Substitutions in a nanobody against a KEOPS Pcc1-like subunit

The target was the KEOPS complex Pcc1-like subunit from a Thermoproteota archaeon: MEVTLSITIRIEGERSLIERIRNALLPDFISTILDDNVEIRGRKAVWKINLAAETISRLRAITNSMLRAISLALEIENILEGMEKDLNNKLNK

The starting nanobody, numbered sequentially along its chain, was: QVQLQESGGGLVQAGGSLRLSCAASGSNAILLTMGWYRQAPGKLRELVAAILTSGYEYYADSVKGRFTISRDNAKNTVYLQMNSLKAEDTAVYYCNAKVSISDLNFRYWGQGTQVTVSS

Structure prediction before any mutation:
């Protein structure tokens, strides 16, 4: 029996964005997740992620890694949106 | 306060199937993420499959398409259906459960069940 420390990250945003980020990140964090939940609120969604570790130092490292992964996923989404906009501008002649 | 009991292991020929079961017992426990790990002699324990309370299923690349994890919340039991077994699947398989008891979080391991795949 091992007592674990935990933290909850709550992320709210546009539904399809939240679902894409969740699907991209879950495989990388599956061993440290206690539980997750996605609540759909119309065009919005709330993703709650419970992370666990045996020490506060490890919990901090996992949490920082998750936040960095989310930041990267958002950066990628912004780049792809810009590329789609550029393509659409070229096609609208 | 929570005990995990694996069953269903054994000897099977390559190409065969086995179904592992892991029953959790204990009062006042809320089962969260459950999964299966395996350890072959001389190797580190590796995650094979996991299932979240949300229904999300994870599989290691080496078992995708051959193994299926499922859970029966009424029986507090997680299953691993193993099809198209290969010699490299030979290992001791361990059930793992993440558990909440009185708002505290714990991790429990089963004792392990041997799976041996002969060629």

All structures and changes in binding described here were predicted by computation, and none was measured.

The first mutant, T33S/Y58L/R107Q, was predicted to bind far worse than the starting nanobody, which remained the current lead. Originally, binder T33 hydrogen-bonded to the backbone of target L34, Y58 lay against target P27 and I30, and R107 formed salt bridges with target E2 and E54. The mutant could not be placed reliably on the target, and no single substitution could be blamed.

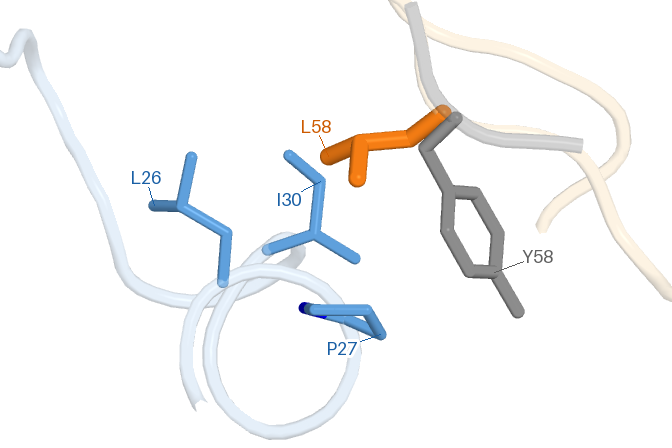
Y58L overlaid on the earlier pose near target L26, P27 and I30, with the old side chain gray, the new one orange and target residues blue. The close-ups each come from a single predicted structure, whose polar contacts are dashed; the text goes by what most predictions agree on, which may be fewer bonds.

I30T/L32G/R107N left predicted binding about the same and was not kept. Binder position 30 made no lasting contact with either side chain. Glycine at 32 gave up most of the leucine's packing against target L34, and N107 lost both salt bridges. Either these contacts were worth little, or gains and losses cancelled.

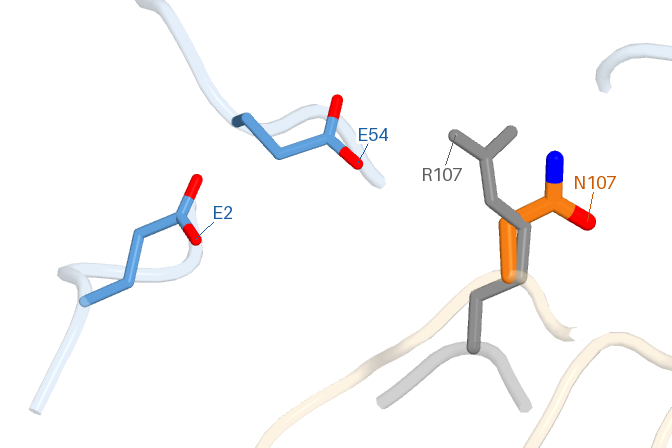
R107N with target E2 and E54.

L32S/T33A/R107Y was much less likely to bind, by the model. It altered the residues that had engaged target L34, E2 and E54, and no dependable complex emerged. Since other substitutions at 32 and 107 had just been tolerated, suspicion fell on T33A, although it was not tested alone.

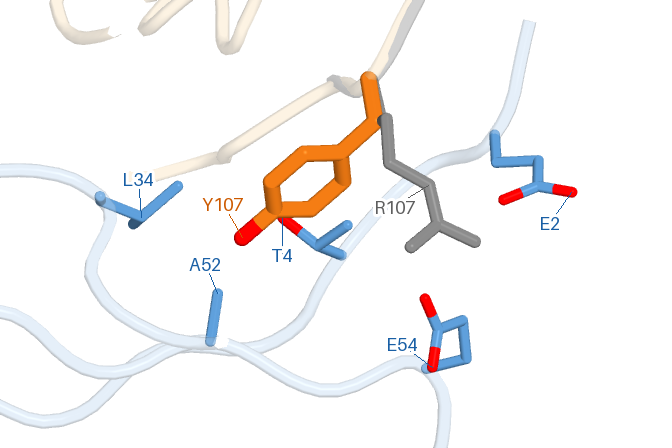
R107Y overlaid on the earlier pose, with target E2, T4, L34, A52 and E54.

R107A alone was predicted to bind better and became the current lead. Alanine at this CDR3 position lost the salt bridges to target E2 and E54, while binder T53 and K98 lost packing against target D35 and I33, respectively. These losses did not explain the gain. Possibly the cost of immobilizing and desolvating a long, charged side chain had outweighed its salt bridges.

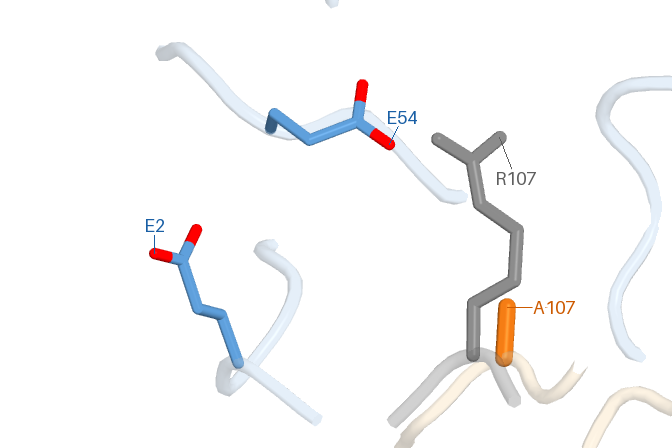
R107A with target E2 and E54.

Adding S54T made no appreciable difference to predicted binding and was set aside. In CDR2, the serine had hydrogen-bonded to target R22 and D36. Threonine, which also carries a hydroxyl, retained only the bond to R22, and binder Y56 lost its contact with that arginine.

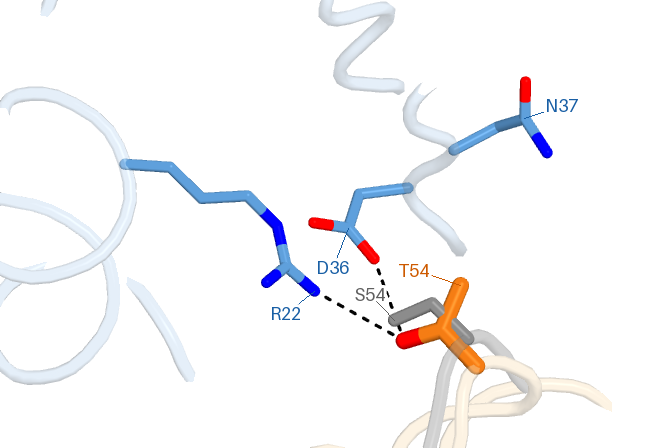
S54T with target R22, D36 and N37.

The substitution L32F was expected to hurt. Like leucine, phenylalanine at this CDR1 position rested against target L34 and D35. Binder T53 and K98 gained contacts, but T33 lost a hydrogen bond to the backbone of target I33. The larger ring may have disturbed the fit of its neighbor.

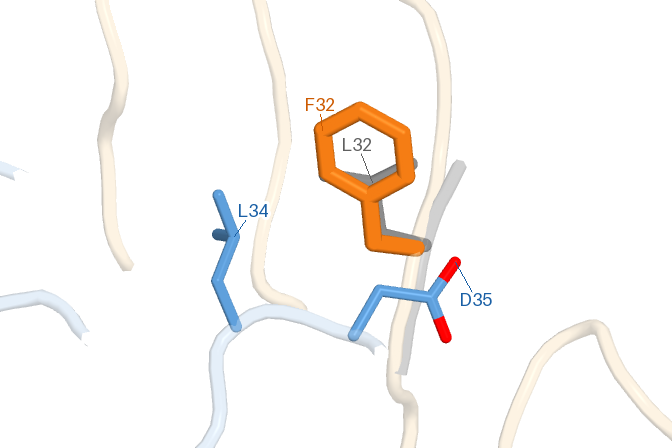
L32F with target L34 and D35.

With T33I, the nanobody was predicted to bind far more weakly. In the current lead, T33 hydrogen-bonded to the backbone of target I33 and L34, and its own main chain paired with that of L34. Isoleucine is branched like threonine but bulkier and without a hydroxyl, and the mutant had no convincing bound arrangement. This suggested a snug, polar site beside the target strand.

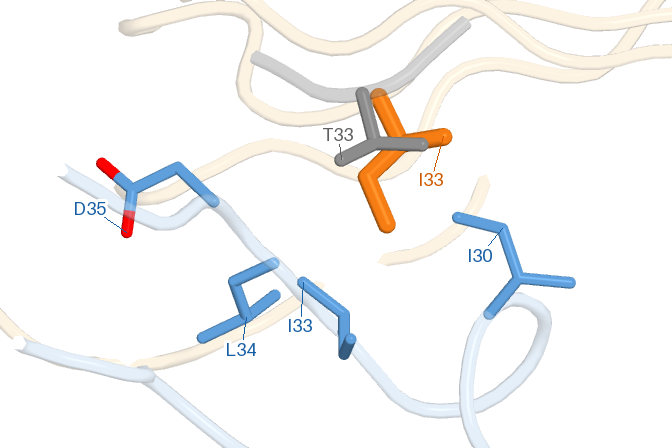
T33I overlaid on the earlier pose, with target I30, I33, L34 and D35.

I30K/T53S/S54T was predicted to bind worse. Binder K30 made no persistent contact, S53 gained a hydrogen bond to target D35, which threonine had only grazed, and T54 kept the bonds to target R22 and D36. The contacts offered no explanation for the decline.

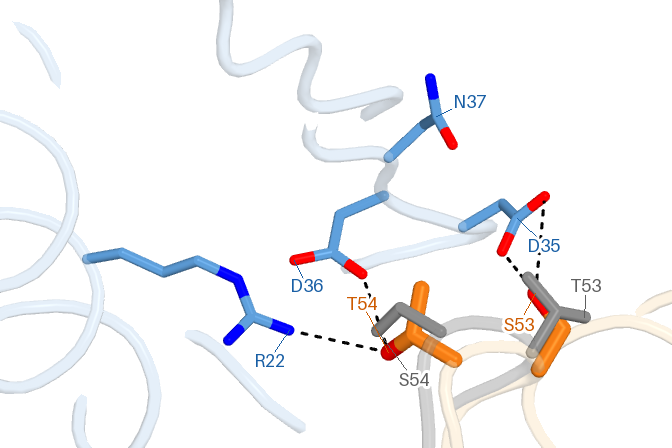
S54T and T53S with target R22, D35, D36 and N37.

By the model, S54A made binding much less likely. It removed just the hydroxyl that had reached target R22 and D36, yet the mutant could no longer be positioned with confidence. Together with the tolerance of threonine, this pointed to the hydroxyl as the important feature at 54.

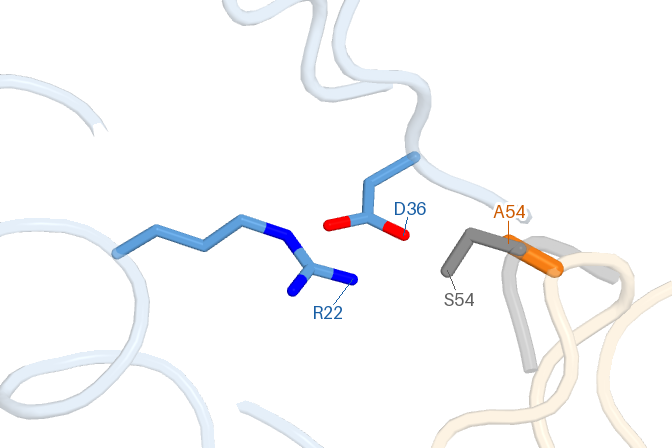
S54A with target R22 and D36.

The mutant L104R was predicted to bind more tightly, and the substitution joined R107A in the current lead. The CDR3 leucine had no stable partner, whereas arginine formed a salt bridge with target E2. Binder N105 lost a hydrogen bond to target T4 but paired its backbone with target V3, and A107 did likewise with target M1. The new charge pair probably helped align the loop along the target's N terminus.

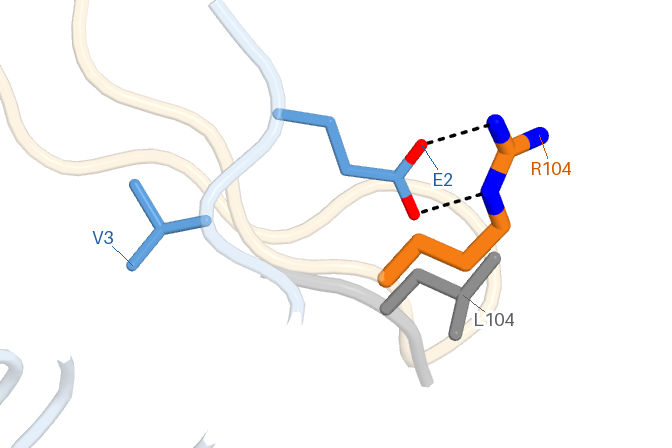
L104R with target E2 and V3.

On this background, S54T was again expected neither to help nor to hurt, and was not retained. Threonine preserved the hydrogen bonds to target R22 and D36 and added packing against D36, while binder L47 and Y56 lost contact with target I30 and R22, respectively.

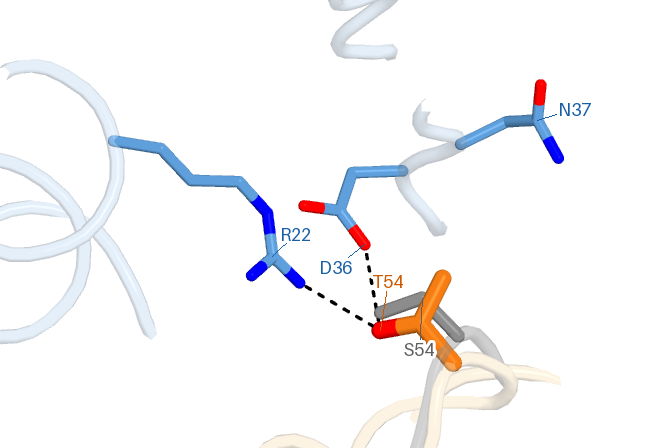
S54T beside target R22, D36 and N37.

T53G/S54T/S100R was predicted to bind better, and all three substitutions entered the current lead. Glycine removed the glancing contacts of position 53, and T54 maintained the bonds to target R22 and D36. In CDR3, where S100 had lacked a regular partner, R100 formed a salt bridge with target D35. Binder L32 also gained packing against that aspartate, and K98 against target I33. The salt bridge was a plausible source of the gain, but neither S100R nor T53G was tested alone.

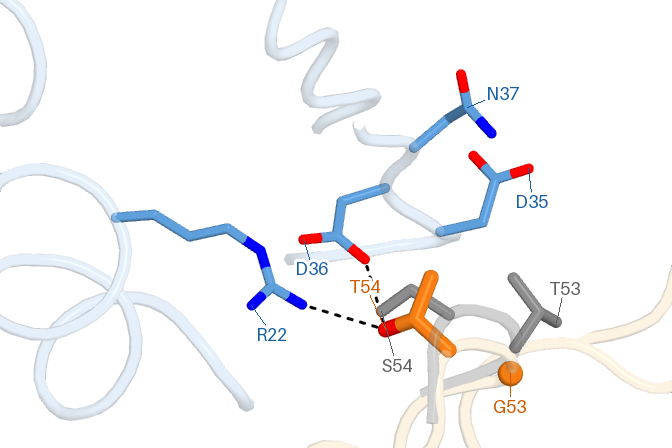
S54T and T53G with target R22, D35, D36 and N37.

T33P was expected to hurt severely. Proline has neither threonine's hydroxyl nor a backbone NH, so it was poorly equipped to keep the hydrogen bonds to target I33 and L34. As with every other replacement of binder T33, no reliable complex was obtained.

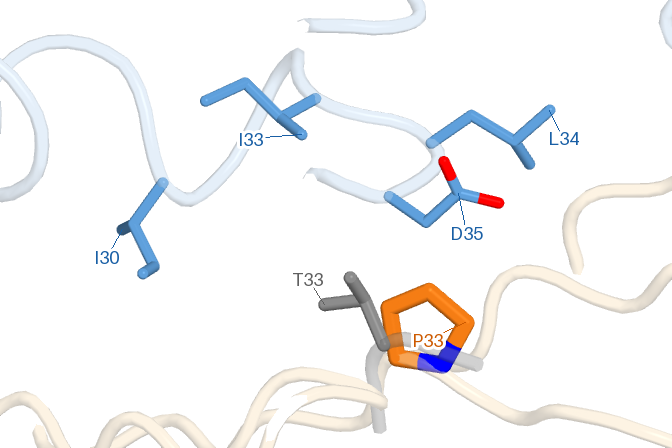
T33P overlaid on the earlier pose, with target I30, I33, L34 and D35.

For L32Y, the prediction was much weaker binding. Tyrosine still lay against target L34 and D35, and binder L52, G53 and K98 gained contacts. However, T33 lost its bond to the backbone of target I33, as it had with phenylalanine, and R100 lost its salt bridge to target D35. An aromatic ring here appeared to crowd out useful interactions nearby.

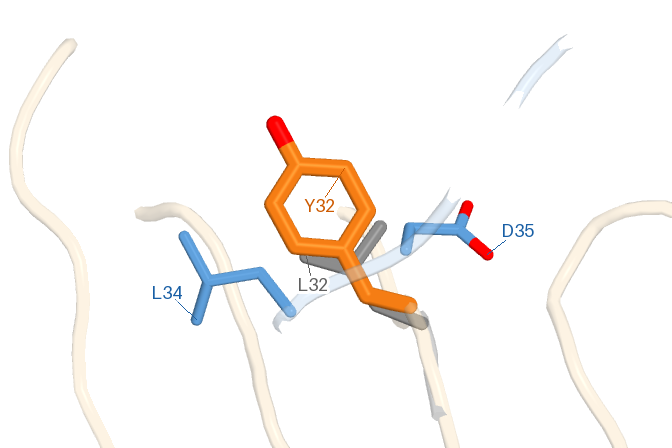
L32Y with target L34 and D35.

L32S was predicted to bind worse than the current lead. Serine exchanged packing against target L34 and D35 for a hydrogen bond to the L34 backbone. Binder T33 lost its main-chain pairing with that residue, K98 its packing against target I33, and R100 its salt bridge. Leucine may have steadied these neighbors, although glycine had been tolerated in an earlier combination that lacked R100.

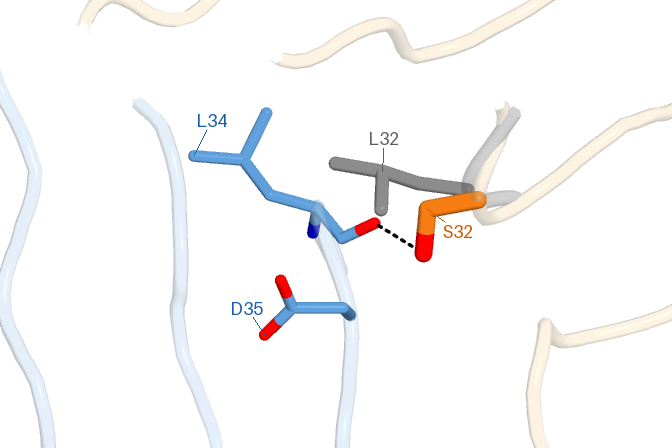
L32S with target L34 and D35.

T54R was far less likely to bind, by the model. Arginine abandoned target R22 and D36 to hydrogen-bond and pack with target N37, and the salt bridge from binder R100 to target D35 disappeared. A long, positive side chain probably fitted poorly where a short hydroxyl had sat beside a target arginine.

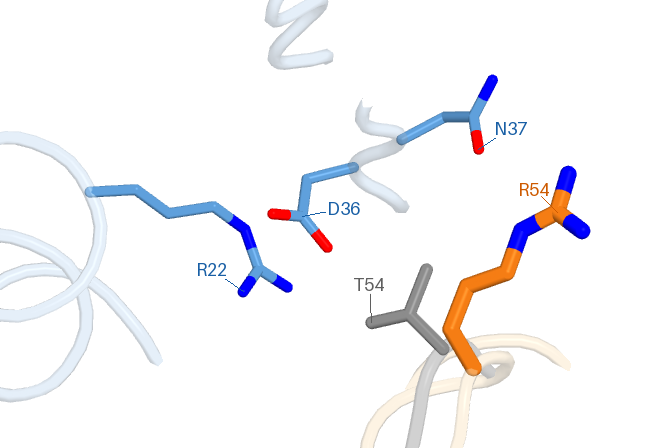
T54R with target R22, D36 and N37.

The best design overall therefore carried T53G/S54T/S100R/L104R/R107A. It was predicted to bind far better than the starting nanobody, with moderate confidence in the modelled interface. Its sequence was: QVQLQESGGGLVQAGGSLRLSCAASGSNAILLTMGWYRQAPGKLRELVAAILGTGYEYYADSVKGRFTISRDNAKNTVYLQMNSLKAEDTAVYYCNAKVRISDRNFAYWGQGTQVTVSS

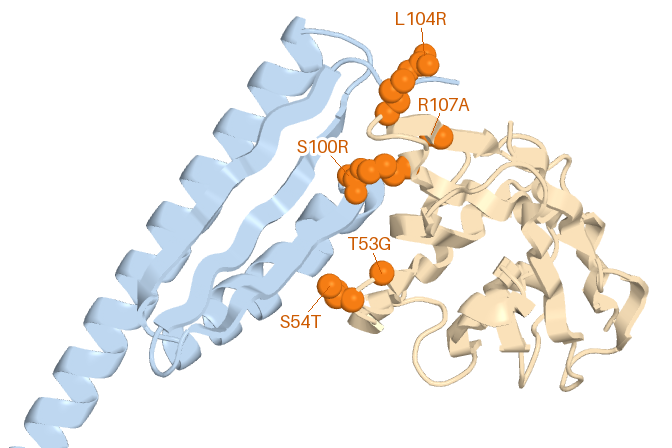
The final complex, with the target pale blue, the binder pale orange and the side chains that differ from the start as orange spheres.

The predictions favored a binder centered on target I33 to D36. Threonine at binder position 33 bonded to the backbone there, and a medium-sized aliphatic leucine at 32 covered target L34 and D35. Position 54 needed a small hydroxyl side chain, serine or threonine, for target R22 and D36. Binder L52, Y56 and Y58 supplied hydrophobic and aromatic packing against the target helix at L26, P27 and I30, although none was varied alone.

In CDR3, the predictions favored arginine at 104 for target E2, a small alanine at 107 beside target M1 and, in company with G53 and T54, arginine at 100 for target D35. They disfavored replacing T33, putting an aromatic residue or serine at 32, and exchanging the hydroxyl residue at 54 for alanine or arginine. Positive charge was expected to help only where it was well placed: an arginine paired with target E2 improved predicted binding from position 104, but was better removed from 107.